Q: The target is a DUF4402 domain-containing protein from Alteromonas, possibly just one domain of it: MKKRLVSLALLSTLSASTIAANSTFQATVNAISDAAIAQTTALHFGAMQPTSGAVCTMDNTGAVTGSCDATNANIAIGLITVSGLTANVPLNVTVTGQAGTNVSFLSEFDINGAVGTHENNPDNTAIAVTTNGTGDNLTLDVYGQMTVTTALTPGDSYTANYIVDVSFQ

The starting minibinder is: SMVFEVTVTLDGRPRRYRLRITAEGAELEADDDDPDAERAAARVREALEKGPPTYRGRYPVSN

Predicted structure:
Amino acid sequence: MKKRLVSLALLSTLSASTIAANSTFQATVNAISDAAIAQTTALHFGAMQPTSGAVCTMDNTGAVTGSCDATNANIAIGLITVSGLTANVPLNVTVTGQAGTNVSFLSEFDINGAVGTHENNPDNTAIAVTTNGTGDNLTLDVYGQMTVTTALTPGDSYTANYIVDVSFQ
Amino acid sequence: SMVFEVTVTLDGRPRRYRLRITAEGAELEADDDDPDAERAAARVREALEKGPPTYRGRYPVSN
Repeated sequence: MKKRLVSLALLSTLSASTIAANSTFQATVNAISDAAIAQTTALHFGAMQPTSGAVCTMDNTGAVTGSCDATNANIAIGLITVSGLTANVPLNVTVTGQAGTNVSFLSEFDINGAVGTHENNPDNTAIAVTTNGTGDNLTLDVYGQMTVTTALTPGDSYTANYIVDVSFQ
Repeated sequence: SMVFEVTVTLDGRPRRYRLRITAEGAELEADDDDPDAERAAARVREALEKGPPTYRGRYPVSN
């Protein structure tokens, strides 16, 4: 069995240590260059008390407690799908809540489709995982706390945002 | 010199190669009869030069 060497003809000189930190990661990214991230279910806390300082807490089943109506039909845990992955891909996953108009969101999240159990991960914290190949996807359950930062007008809907970052390691 | 195992997806199929890094540059080791070796090397070069990609989304949360 004969082998050949194909030059990469790099435009810049990279150090061995820089390449070691990058090359498995970047080659893994090339292997899954069609990976896509999409929202499957929008995160919704339902109806909240309109008073500044009100806090609604959602757990990883989507159940809410606090200054909110646990029976509201709009309540939904957030679901994010990262598709186009294969098994044994090392990733860093971060979810970060943001302030919005009159409300602020502090995230908490679970990672499914990776080796081991990754539940109750804290806001703005990179979680290193390796994909296990189940369904060829990672899914993220996004929940946490919404806080009323400025009193709401009853009947109006208010929105904050969260950021999902998935980087290959 | 360092050697890494890399996976390159071409036409929806993952392919495995060895990436050799030396002071003179970087080379991809492939079977002599691999018709895709140059394409794979170009993909690895692009990834190394552009840096690790990040997939980022901004999503609403409502009440």

A: All structures and binding effects here come from computer prediction, not from laboratory measurement.

Q: How does predicted binding shift, if at all, with the binder mutant R45W/S62A?

A: It shifts downward, and no reliable complex emerges. In the starting design, helix residue R45 lies against target L8 and L10, while S62, on the last strand, hydrogen-bonds to target T159. Tryptophan's bulk or the missing hydroxyl could be responsible.

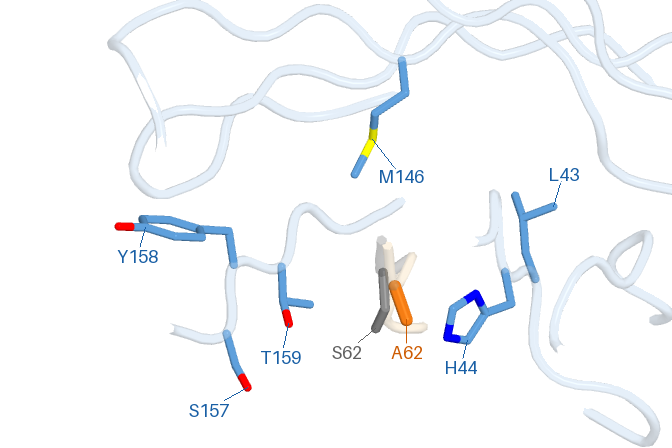
S62A near target L43, H44 and T159, with the old side chain gray, the new one orange and target residues blue. Each close-up shows one of several predicted models, with close polar atoms joined by dashes; the text counts only contacts that most of the models share.

Q: Does R20Y cost us any predicted binding?

A: No, it holds about level. Both side chains rest on target L5 from the second strand, so that contact seems not to need a charge. The starting design remains the current lead.

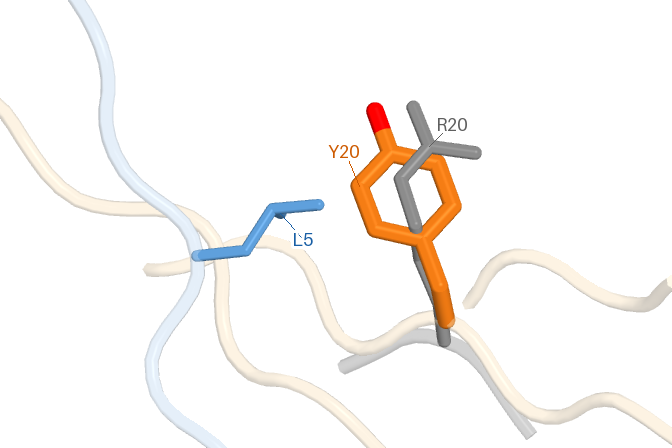
R20Y beside target L5, with the old binder laid onto the new pose.

Q: Which direction does modelled binding move with G57K/Y59F?

A: It stays essentially flat, so neither mutation is kept. Both last-strand positions retain their backbone hydrogen bonds, to target V164 and Y162. Lysine adds contact with target I37. Phenylalanine keeps tyrosine's contacts with target Q39, I80, Y162 and V164 and adds I37 and A38, suggesting the hydroxyl is dispensable.

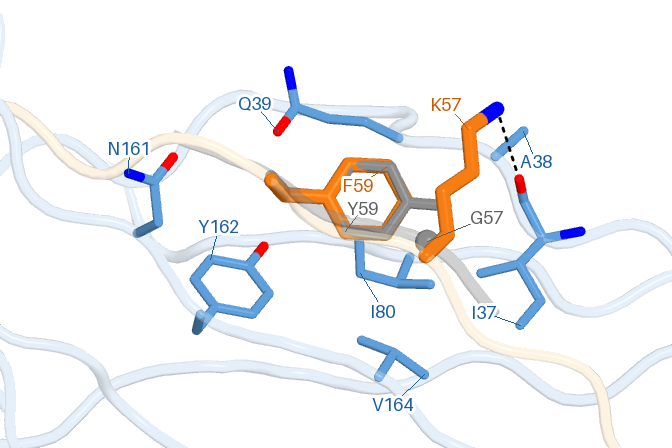
Y59F and G57K near target I37, I80, Y162 and V164.

Q: Rate R43K/G57R: is it predicted to help, hurt, or be neutral?

A: Neutral, and the current lead stands. Helix residue R43 only grazes target S33, and lysine finds no lasting partner. Arginine at 57 reaches target I37 and keeps the backbone bond to V164, so long side chains appear to fit there.

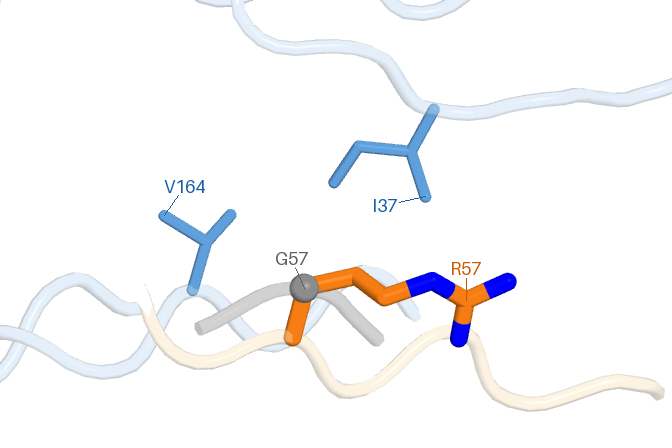
G57R beside target I37 and V164.

Q: How does computed binding shift with K50R?

A: It hardly shifts, and the mutation is dropped. Neither side chain at this helix position has a persistent hold on the target.

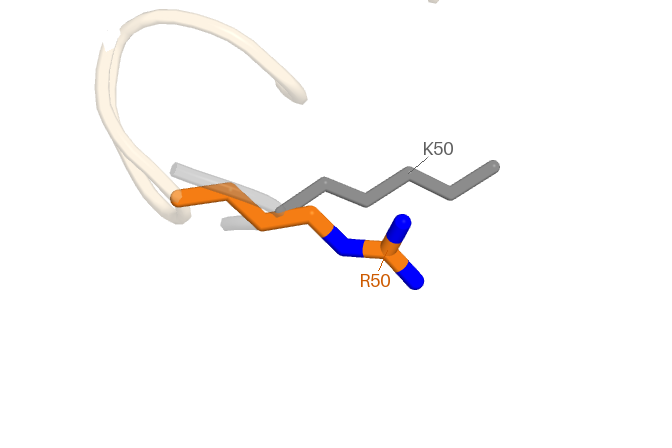
K50R, with no target residue close enough to draw.

Q: Does T9I/S62D cost anything in predicted binding?

A: No, it holds, with no gain to carry forward. On the first strand, isoleucine settles against target I32, which threonine only brushes. Aspartate preserves serine's backbone bonds to target L43 and F45 and its hydrogen bond to T159, so another small polar residue can apparently serve.

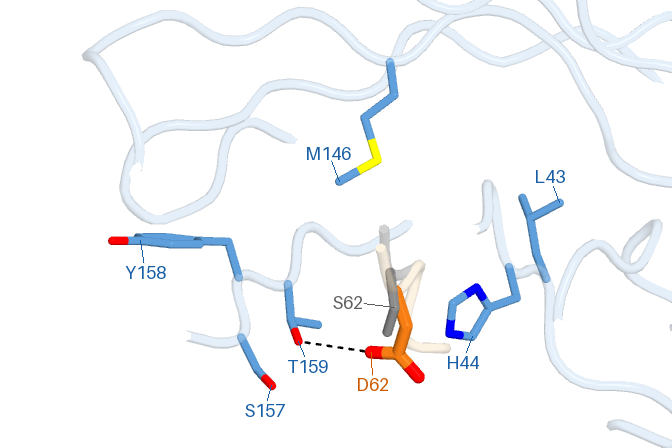
S62D near target L43, H44 and T159.

Q: Which way does predicted binding move with L48Y/R56W?

A: Sharply downward, leaving no trustworthy pose. In the current lead, helix residue L48 touches target L10, and last-strand R56 lies on target I163 and forms a salt bridge with D165. Tryptophan cannot make that bridge and tyrosine may crowd the helix contact, but their effects cannot be separated.

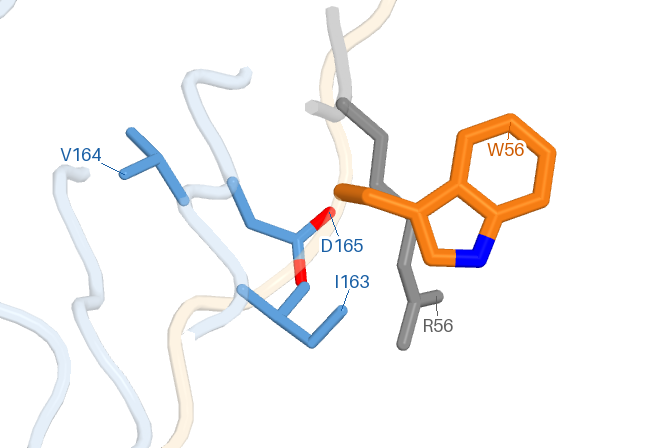
R56W near target I163 and D165, with the mutant laid onto the earlier design's pose.

Q: Rate L48F/Y59N for expected binding.

A: It hurts badly, and the binder's placement becomes uncertain. Asparagine probably cannot replace Y59's ring against target I80, Y162 and V164. This mutant also puts a ring at 48, next to target L10, which may contribute.

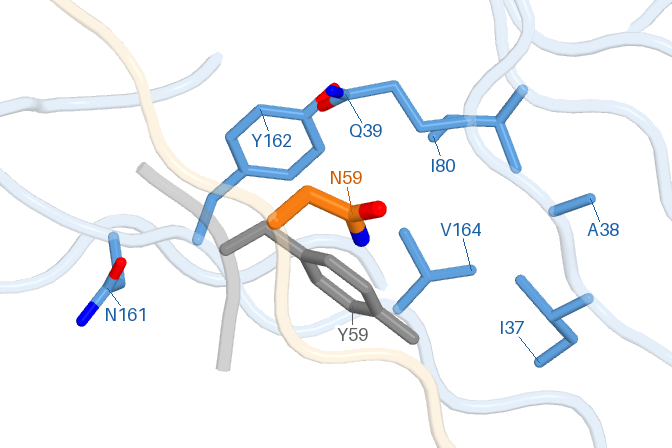
Y59N near target I80, Y162 and V164.

Q: How does modelled binding shift with E38Q/Y55D?

A: It falls steeply, with no dependable complex. Glutamine removes the charge that pairs helix residue E38 with target R4. Aspartate puts a charge where last-strand Y55 covers nonpolar target A35 and F168. Either change could explain the fall.

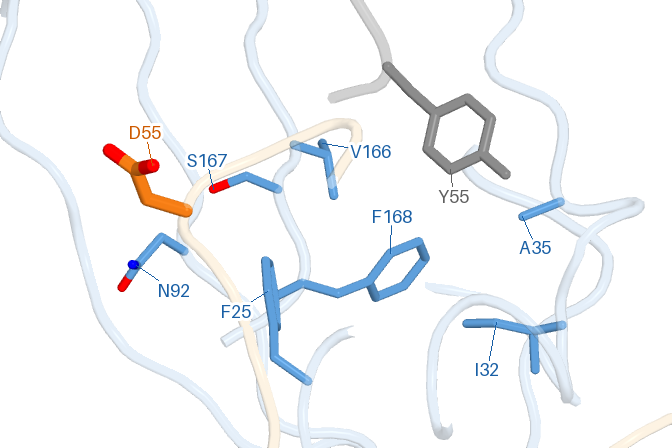
Y55D near target A35, V166 and F168, with the mutant laid onto the earlier design's pose.

Q: Does P53I/Y59F cost us predicted binding?

A: No, it gains, and this mutant becomes the current lead. P53, in the loop before the last strand, touches target F168. Isoleucine contacts target V29 and A31 and forms a backbone hydrogen bond with F168, plausibly using the amide hydrogen that proline lacks. F59 again adds target I37 and A38. Since Y59F brought no predicted gain alongside G57K, P53I is the likelier cause, though it is never tried alone.

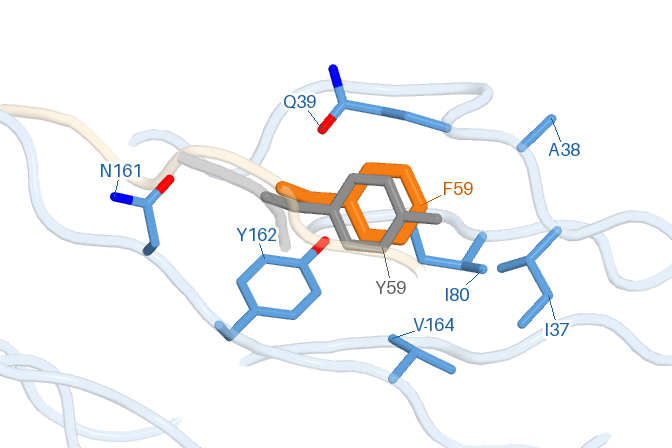
Y59F among target I37, A38, I80, Y162 and V164.

Q: Which direction does computed binding move with F59E?

A: Far downward, with no credible pose, so F59 stays. This single mutation replaces a ring nestled among target I37, I80, Y162 and V164 with a charge that is probably costly to bury. Together with the asparagine mutant, it suggests this site wants an aromatic residue.

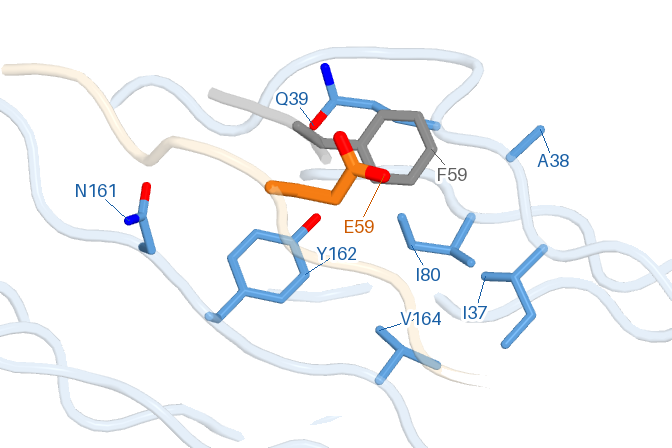
F59E near target I37, I80, Y162 and V164.

Q: Rate R45F/Y55M for predicted binding.

A: It hurts, and both mutations are discarded. Position 45 keeps target L8 but trades S12 for V6 and S7. Methionine retains target A35 and I37 and adds A36, but loses tyrosine's contact with F168 and hydrogen bond to S33. Those losses may matter, although both mutants with a ring at 45 fare worse.

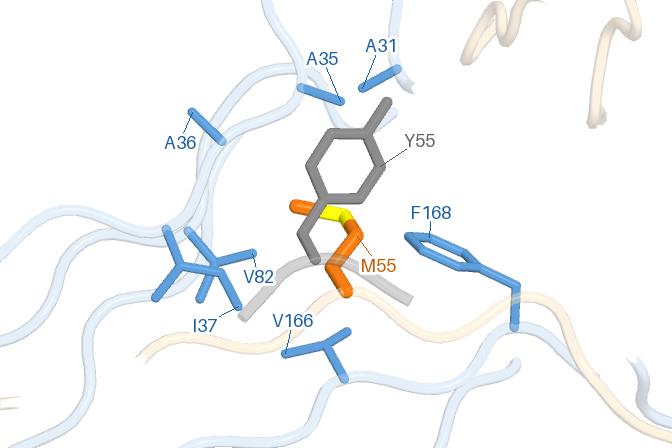
Y55M near target A35, A36, I37 and F168.

Q: How does expected binding shift with R58E?

A: It barely moves, so R58 stays. Both side chains lie on target N161 and I163, and glutamate adds a hydrogen bond to N161. This last-strand position seems to accept either charge.

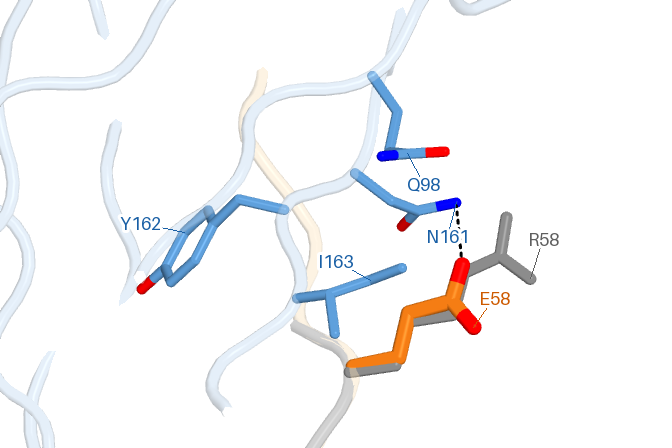
R58E beside target N161 and I163.

Q: Does T7S/R56D cost us modelled binding?

A: Yes, a great deal, and no convincing complex remains. First-strand T7 bonds to target T28 through its backbone, which serine could also do. Aspartate at 56 replaces the salt bridge to target D165 with likely repulsion, making it the stronger suspect, though the pair leaves room for doubt.

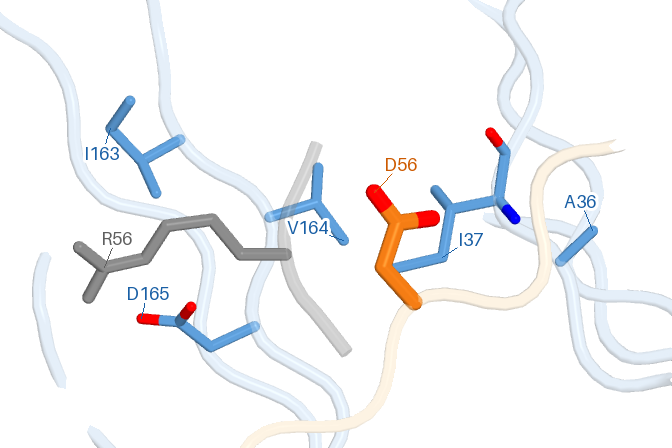
R56D near target I163 and D165, with the mutant laid onto the earlier design's pose.

Q: Which way does predicted binding move with T22S?

A: Upward, making this mutant the current lead. On the second strand, threonine just brushes target P90, and serine grazes N88 and P90. Such faint contacts do not explain the gain.

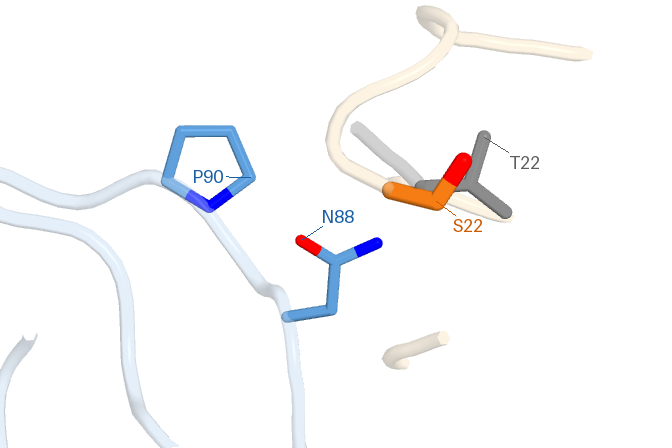
T22S near target N88 and P90.

Q: Rate A26K/G51D for computed binding.

A: It helps, and both mutations are kept. On the third strand, lysine preserves alanine's contact and backbone bond with target L8, and reaches target Q169, hydrogen-bonding to its backbone. Loop residue G51 skims target I19, while aspartate has no stable partner. Lysine's added reach is a plausible cause, but neither mutation is isolated.

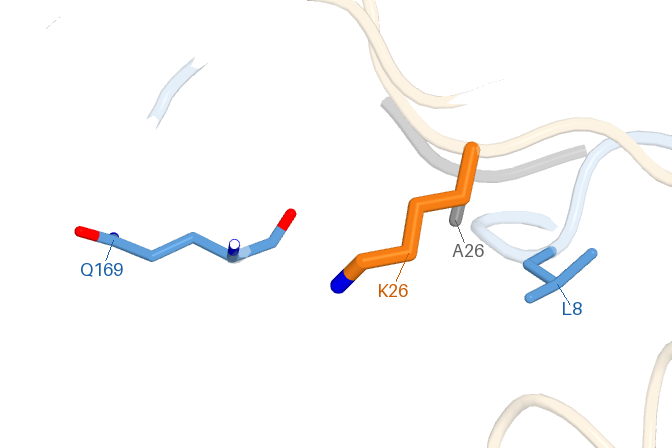
A26K beside target L8 and Q169.

Q: Which design is best overall?

A: The one carrying T22S/A26K/G51D/P53I/Y59F, predicted to bind far better than the start, with a confidently modelled interface: SMVFEVTVTLDGRPRRYRLRISAEGKELEADDDDPDAERAAARVREALEKDPITYRGRFPVSN

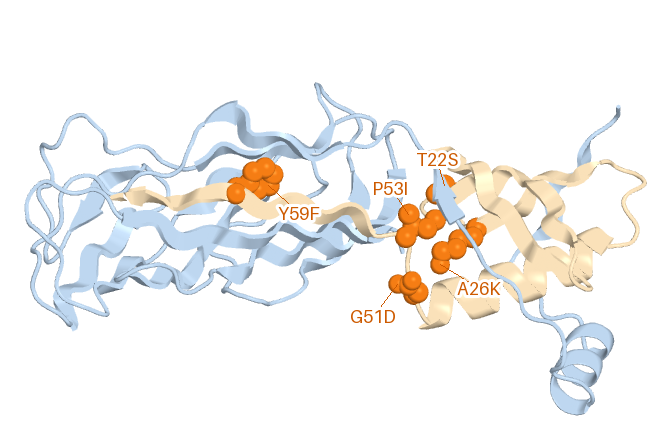
The whole final complex, with the target pale blue, the binder pale orange and side chains that differ from the start as orange spheres.

Q: What does this target want from a binder?

A: The predictions favor a last strand that pairs with the target's Y158 to F168 stretch. The clearest need is at binder position 59, where phenylalanine or tyrosine covers a largely nonpolar patch and glutamate fares very poorly. Paired mutants also support tyrosine at 55, arginine at 56 opposite target D165, and isoleucine at 53. Binder V61, never varied, sits among target L43, F45, F105 and M146.

The binder's third strand pairs with target R4 to L8, flanked by salt bridges from binder D31 to target K3 and binder E38 to target R4. The best design also has serine at 22, lysine at 26 and aspartate at 51. Binder positions 20, 50, 57 and 58 tolerate the replacements tried, and 62 accepts serine or aspartate.

The predictions argue against small polar or charged residues at 59. More tentatively, since these mutations come in pairs, they disfavor rings at 45 or 48, replacing Y55, and giving up the salt bridge at 56.